# A nanobody against a CID domain-containing protein from *Macrostomum lignano*

Target sequence: MRMNALACLEQLMDRLDKMTILEDLLPFLLDISFSDPDIYMAVINIYKRMLTDKKFGLTYNVIATKVLPHLIPYTVNPNLRRDDFRCVMETLNAMWSRLETGRAAQMKLEDADGNDSMDEYE

Starting nanobody, numbered sequentially along the chain: QVQLVESGGGLVQAGGSLRLSCAASGFTVAYNSMRWYRQAPGKEREWVAAIEGPEGGTYYADSVKGRFTISRDNAKNTVYLQMNSLKPEDTAVYYCNVEYLRNPGDLRYYWGQGTQVTVSA

In silico complex, binder last:
């Protein structure tokens, strides 16, 4: 049943206003066990759509503490096909980029609040 | 102690404007993702707007784009929702929400008690 729910969700991504609240969508995705590559890729594709559409977007705290730890172990599974692995790595790299941008912005604000003027940081 | 207190709700005629405030204590608004939700009677709570953490990017539900603006005043530790061109469909209790990372692995969501907005035809 979980695969049918994922396929349904992916088809409704354009209408996520009701489905992408913090207490429903993310906990559902984070509770999924990756029993085979098809389930893993379905979850990756949902995250890819969420990264592209920022209205319910993945914050860098959620990415770093919940999403990446859940997704990374399966990347070394030999059952991932080469095209799927490429898609996975593109998605994870986009997540890393968002994490880097968010931490850099926070460090800049912390420097302005605390002590010295901040040198430019990417 | 993390707390969120909404204010600024009230009764307004269609086409009017209101500004909601969410005063935060126990954490820094500038470092955290802040969101507005609303719930009309008999309906599920729905997301309205967000301002993402230190980056400060703003995002809106399709139903309010162009009419509502989320903003923050980091010096006052307060988030605002400017609501223009209000419609009867905007009638709801409006809630402020924060995503707060207490420790790595301890991500929590806090909610205010809400402020009522009523838009008369």

All structures and outcomes here are computed predictions, not measurements.

## The loop contacts with target Asn61 and Gln106

The first variant pairs R35Y with P54L. The binder's Arg35, in CDR1, rests on target Leu22, and its Pro54, in CDR2, lies against target Tyr60, Ala105 and Gln106. Predicted engagement of the target wanes sharply. No reliable pose emerges; the larger leucine or the aromatic ring may crowd the interface, but their effects cannot be separated.

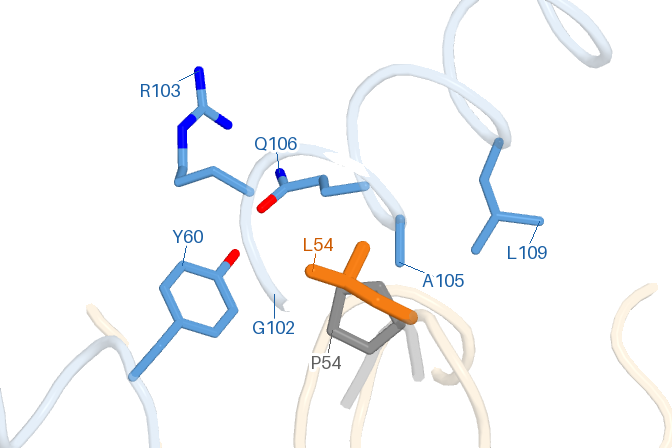
P54L overlaid on the baseline pose near target Tyr60, Ala105 and Gln106, with the old side chain gray, the new one orange and target residues blue. The close-ups each come from a single predicted structure, whose polar contacts are dashed; the description keeps to bonds found in a majority of the models.

L101E replaces a CDR3 leucine that leans on target Asn61 and Thr65. Where it is made, predicted affinity falls steeply. The complex cannot be placed with confidence, plausibly because a carboxylate is costly to bury where leucine sat.

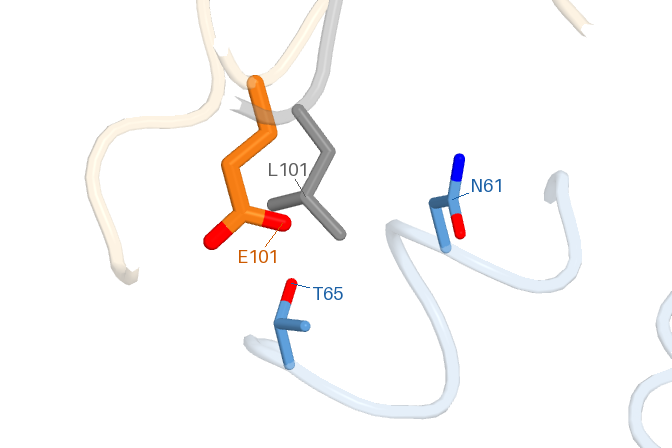
L101E overlaid on the baseline pose, beside target Asn61 and Thr65.

L101P puts proline at the same contact. Against the baseline, it likely loses on binding, and the pose is again uncertain. Proline is uncharged, so charge is probably not the whole story: leucine's reach and unconstrained backbone may also matter.

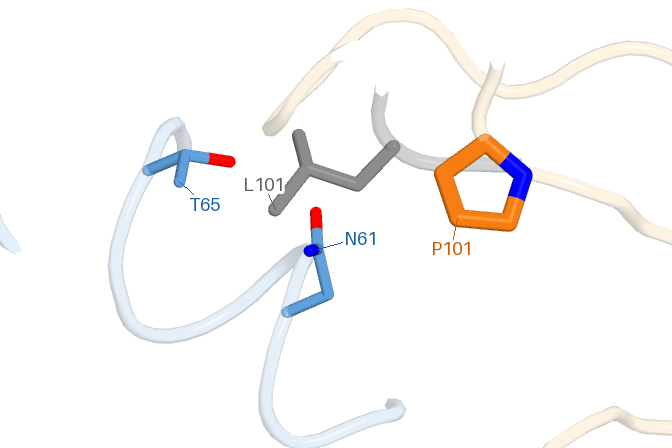
L101P beside target Asn61 and Thr65.

Y31N exchanges a CDR1 tyrosine that lies across target Gln106, Leu109 and Glu110 and hydrogen-bonds to Asp113. It greatly weakens predicted binding, leaving no dependable pose. Asparagine can hydrogen-bond, but presumably lacks the length and flat surface to cover this stretch of helix.

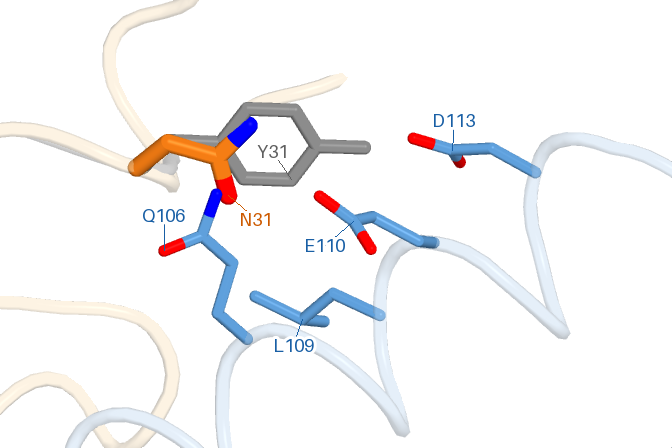
Y31N overlaid on the baseline pose, with target Gln106, Leu109, Glu110 and Asp113.

R35F and L101W place aromatic rings at the binder's contacts with target Leu22 and with Asn61 and Thr65, respectively. For this variant, binding probably deteriorates. The docking is unresolved and either substitution could be responsible, but added hydrophobic bulk appears insufficient.

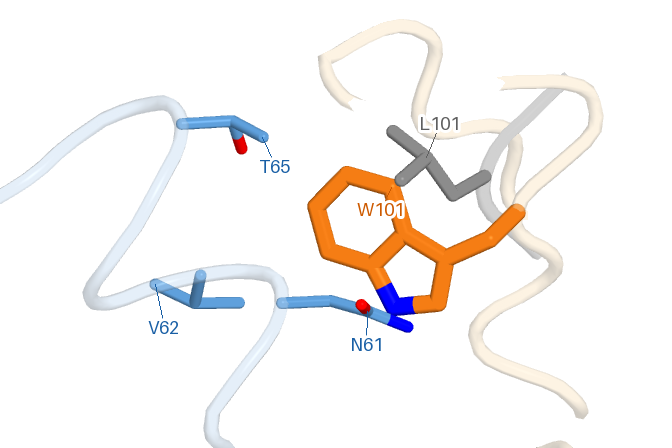
L101W overlaid on the baseline pose, near target Asn61, Val62 and Thr65.

## The CDR3 tip and the CDR2 turn

G105H adds a side chain to a CDR3 glycine that only grazes target Thr65 and Lys66. Modelled engagement intensifies, and this becomes the baseline. His105 makes no lasting contact with the target, and the binder's Glu55 loses its contact with target Thr101, so the contacts do not explain the gain.

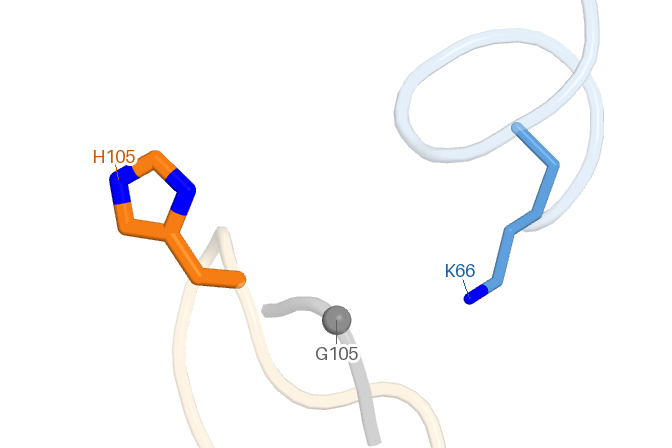
G105H near target Lys66.

Next come Y31I and E52D. The binder's Tyr31 covers target Gln106, Leu109 and Glu110, while its Glu52, in CDR2, just brushes target Thr59. With both substitutions, predicted affinity drops heavily and no trustworthy pose remains. Losing the ring is a plausible cause, although the shorter acid may contribute.

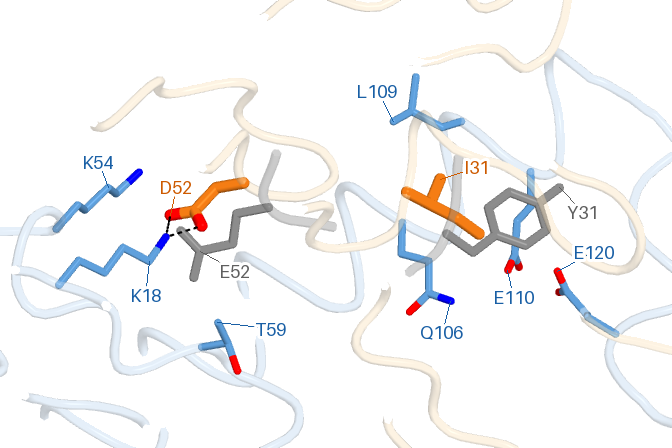
Y31I and E52D, with target residues including Lys54, Thr59, Gln106, Leu109 and Glu110.

P54A trims the proline that meets target Tyr60, Ala105 and Gln106. Against the baseline, it likely wins on binding, and it is carried forward. Ala54 keeps the Ala105 and Gln106 contacts but leaves Tyr60, and the nanobody shifts. In its framework, Glu44 now touches target Ile21, and Trp47 forms a backbone-to-backbone hydrogen bond with target Thr20. A smaller, less rigid residue may let the whole binder seat better, consistent with the predicted loss in the variant carrying leucine here.

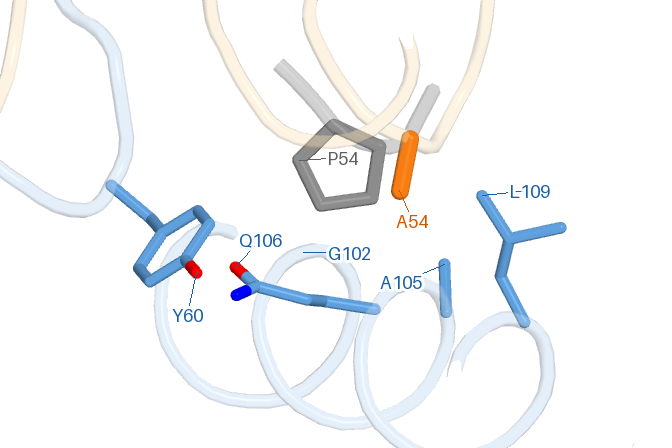
P54A with target Tyr60, Gly102, Ala105, Gln106 and Leu109.

Y109E changes a CDR3 tyrosine that now only skims target Val62. It severely weakens predicted binding, and no clear pose is found. So light a contact hardly explains this; the ring may support the loop, or a charge may be unwelcome beside the valine.

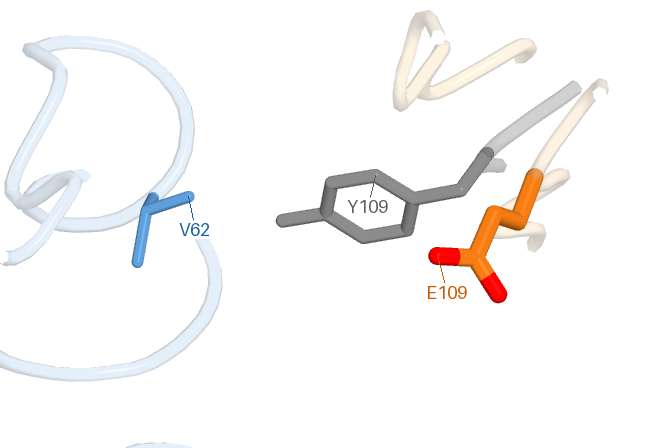
Y109E overlaid on the baseline pose, next to target Val62.

Y31D comes with L107K. The binder's Tyr31 spans target Gln106, Leu109 and Glu110 and bonds to Asp113, while its Leu107, in CDR3, sits on target Val62 and Lys66. Binding probably deteriorates a great deal, with no settled pose. Either substitution could bring like charges together: aspartate near the target's Glu110 and Asp113, lysine near its Lys66.

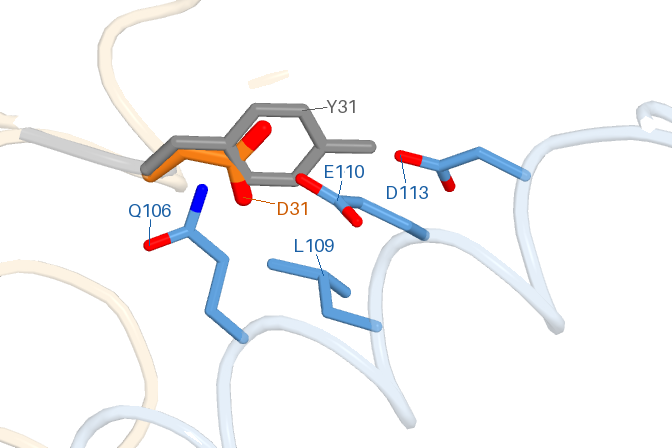
Y31D overlaid on the baseline pose, facing target Gln106, Leu109, Glu110 and Asp113.

## CDR1 and the surface around target Thr59

S33E and P104Q alter two marginal contacts, those of CDR1 Ser33 with target Thr59 and CDR3 Pro104 with target Thr65. Predicted engagement strengthens, and both join the baseline. Glu33 packs against Thr59, whereas Gln104 stays marginal. The binder's Glu52 gains a salt bridge to target Lys54, and its Glu55 reaches target Ala105. Meanwhile, binder Glu44, Trp47 and Leu107 lose contact with target Ile21, Leu22 and Lys66, respectively. The new packing and charge pair may outweigh those losses, though neither substitution can be credited alone.

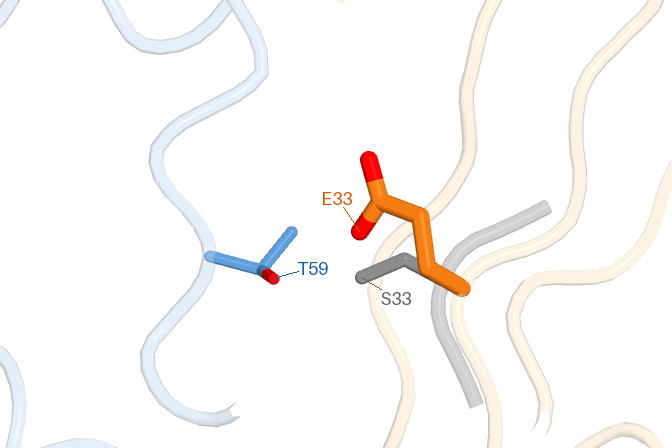
S33E beside target Thr59.

Y31I now appears by itself, replacing the tyrosine that touches target Gln106, Leu109, Glu110 and Asp113 and hydrogen-bonds to the last. Here predicted affinity slips. Ile31 retains only Gln106 and Leu109, and the binder's Glu55 leaves target Ala105. An aliphatic side chain seems to serve the near part of this patch without reaching its acidic end.

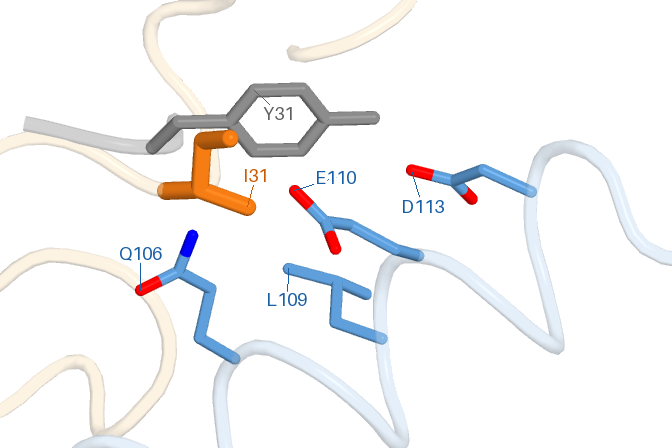
Y31I with target Gln106, Leu109, Glu110 and Asp113.

E52Y and L107I change the glutamate paired with target Lys54 and the leucine resting on target Asn61 and Val62. Against the baseline, they likely lose by a wide margin. Tyr52 lies on target Thr59 and Tyr60, hydrogen-bonding to the latter's backbone, and Ile107 adds a contact with target Lys66. The pose moves, bringing binder Tyr37 onto target Met19 and binder Glu33 into a salt bridge with target Lys18, but also putting binder Arg35 near that lysine. The lost Lys54 bridge and this repulsion may cost more than the new contacts return.

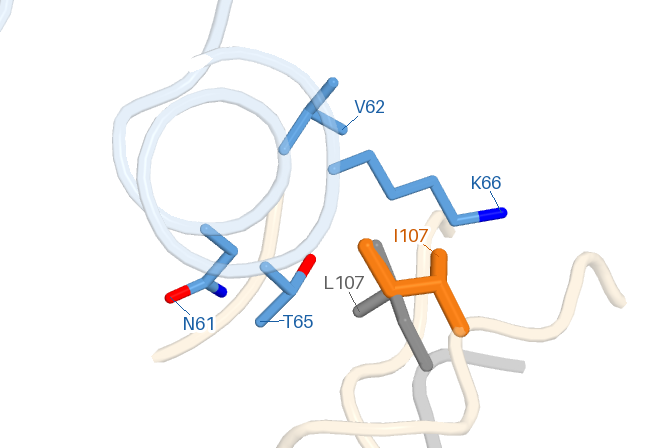
L107I among target Asn61, Val62, Thr65 and Lys66.

Y59D and E99R replace the CDR2 tyrosine lying on target Lys54 and the CDR3 glutamate that touches and hydrogen-bonds to target Thr59. Together they markedly weaken predicted binding, and the pose becomes indeterminate. Aspartate offers little surface to the lysine's aliphatic stem, and arginine cannot replace a carboxylate as a hydrogen-bond acceptor; either might be responsible.

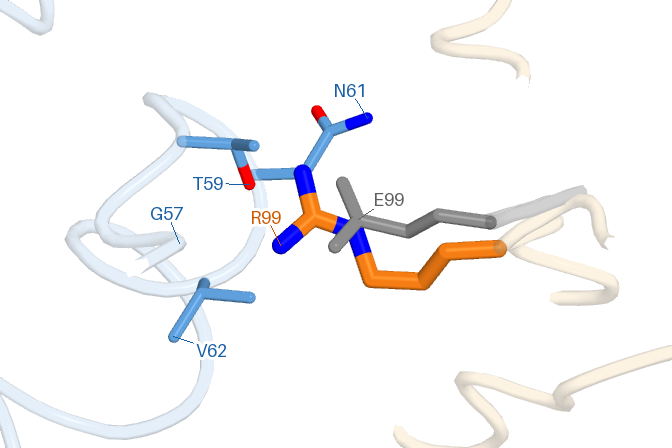
E99R overlaid on the baseline pose, near target Gly57, Thr59, Asn61 and Val62.

R35A is combined with R102K. The binder's Arg35 by now only brushes target Gly57 and Thr59, and its Arg102, in CDR3, has no persistent target contact. Binding probably improves, and both are kept. Neither new residue holds a steady contact, but the nanobody repositions. Its Glu33 trades target Thr59 for a salt bridge with Lys18, and its Tyr37 meets target Met19. Less favorably, binder Glu46 approaches target Asp17, and binder Glu55 leaves target Ala105. Removing bulk and positive charge at position 35 may permit this fit without repelling Lys18, although R102K could contribute.

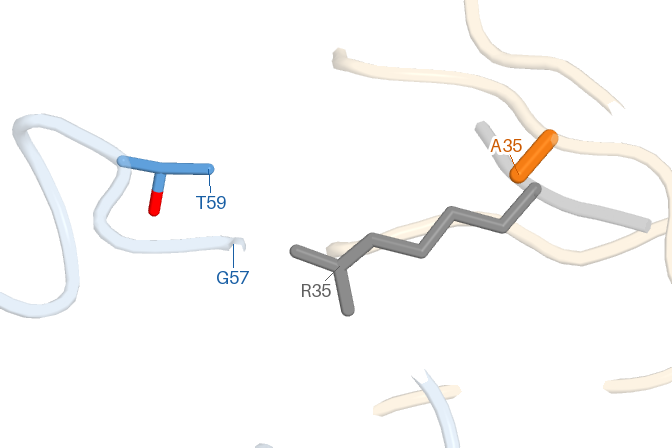
R35A near target Gly57 and Thr59.

Y31F and E99N alter two hydrogen-bonding residues: Tyr31, bonded to target Asp113, and Glu99, bonded to target Thr59 and Asn61. Predicted engagement wanes substantially. Phe31 still covers target Gln106, Leu109 and Glu110 but has no hydroxyl for Asp113, and Asn99 merely grazes target Val62. Binder Glu33 and Tyr109 pick up target Thr59 and Leu22, respectively, apparently too little to offset the hydrogen bonds lost at the two sites.

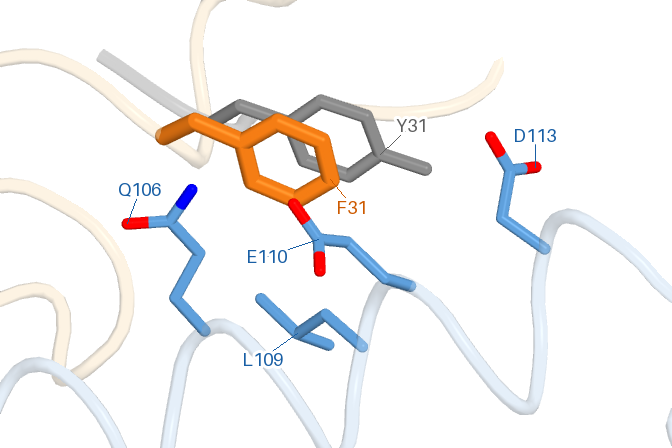
Y31F with target Gln106, Leu109, Glu110 and Asp113.

## The assembled interface

The best design carries S33E, R35A, P54A, R102K, P104Q and G105H. Its interface is confidently modelled, and it is predicted to bind far better than the starting nanobody.

Final sequence: QVQLVESGGGLVQAGGSLRLSCAASGFTVAYNEMAWYRQAPGKEREWVAAIEGAEGGTYYADSVKGRFTISRDNAKNTVYLQMNSLKPEDTAVYYCNVEYLKNQHDLRYYWGQGTQVTVSA

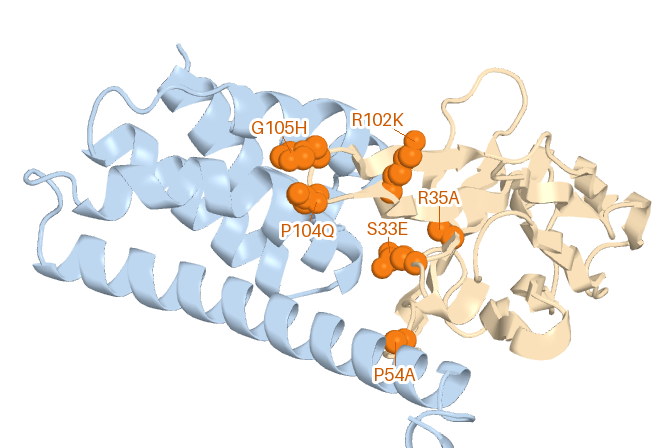
The final complex, with the target pale blue, the binder pale orange and side chains that differ from the start as orange spheres.

The predictions favor tyrosine at binder position 31, with its ring on target Gln106, Leu109 and Glu110 and its hydroxyl at Asp113. They favor leucine at 101, against target Asn61, over glutamate or proline, and small alanine at 54, against target Ala105, Gln106 and Leu109.

On evidence from paired substitutions, they also favor binder glutamates at 33 and 52 for target Lys18 and Lys54, and at 99 for target Thr59 and Asn61. The same qualification applies to Ala35, to Tyr59 on target Lys54 and Lys55, and to Leu107 on target Asn61 and Val62. The binder's framework completes the modelled interface, with Tyr37, Arg45 and Trp111 around target Met19 and Trp47 on target Lys18 and Lys55.

The predictions argue against shortening Tyr31, introducing an acid at binder position 101 or 109, and probably adding bulk at 35 or 54. Extra contacts appear to be a poor trade when they cost a salt bridge or a well-placed hydrogen bond.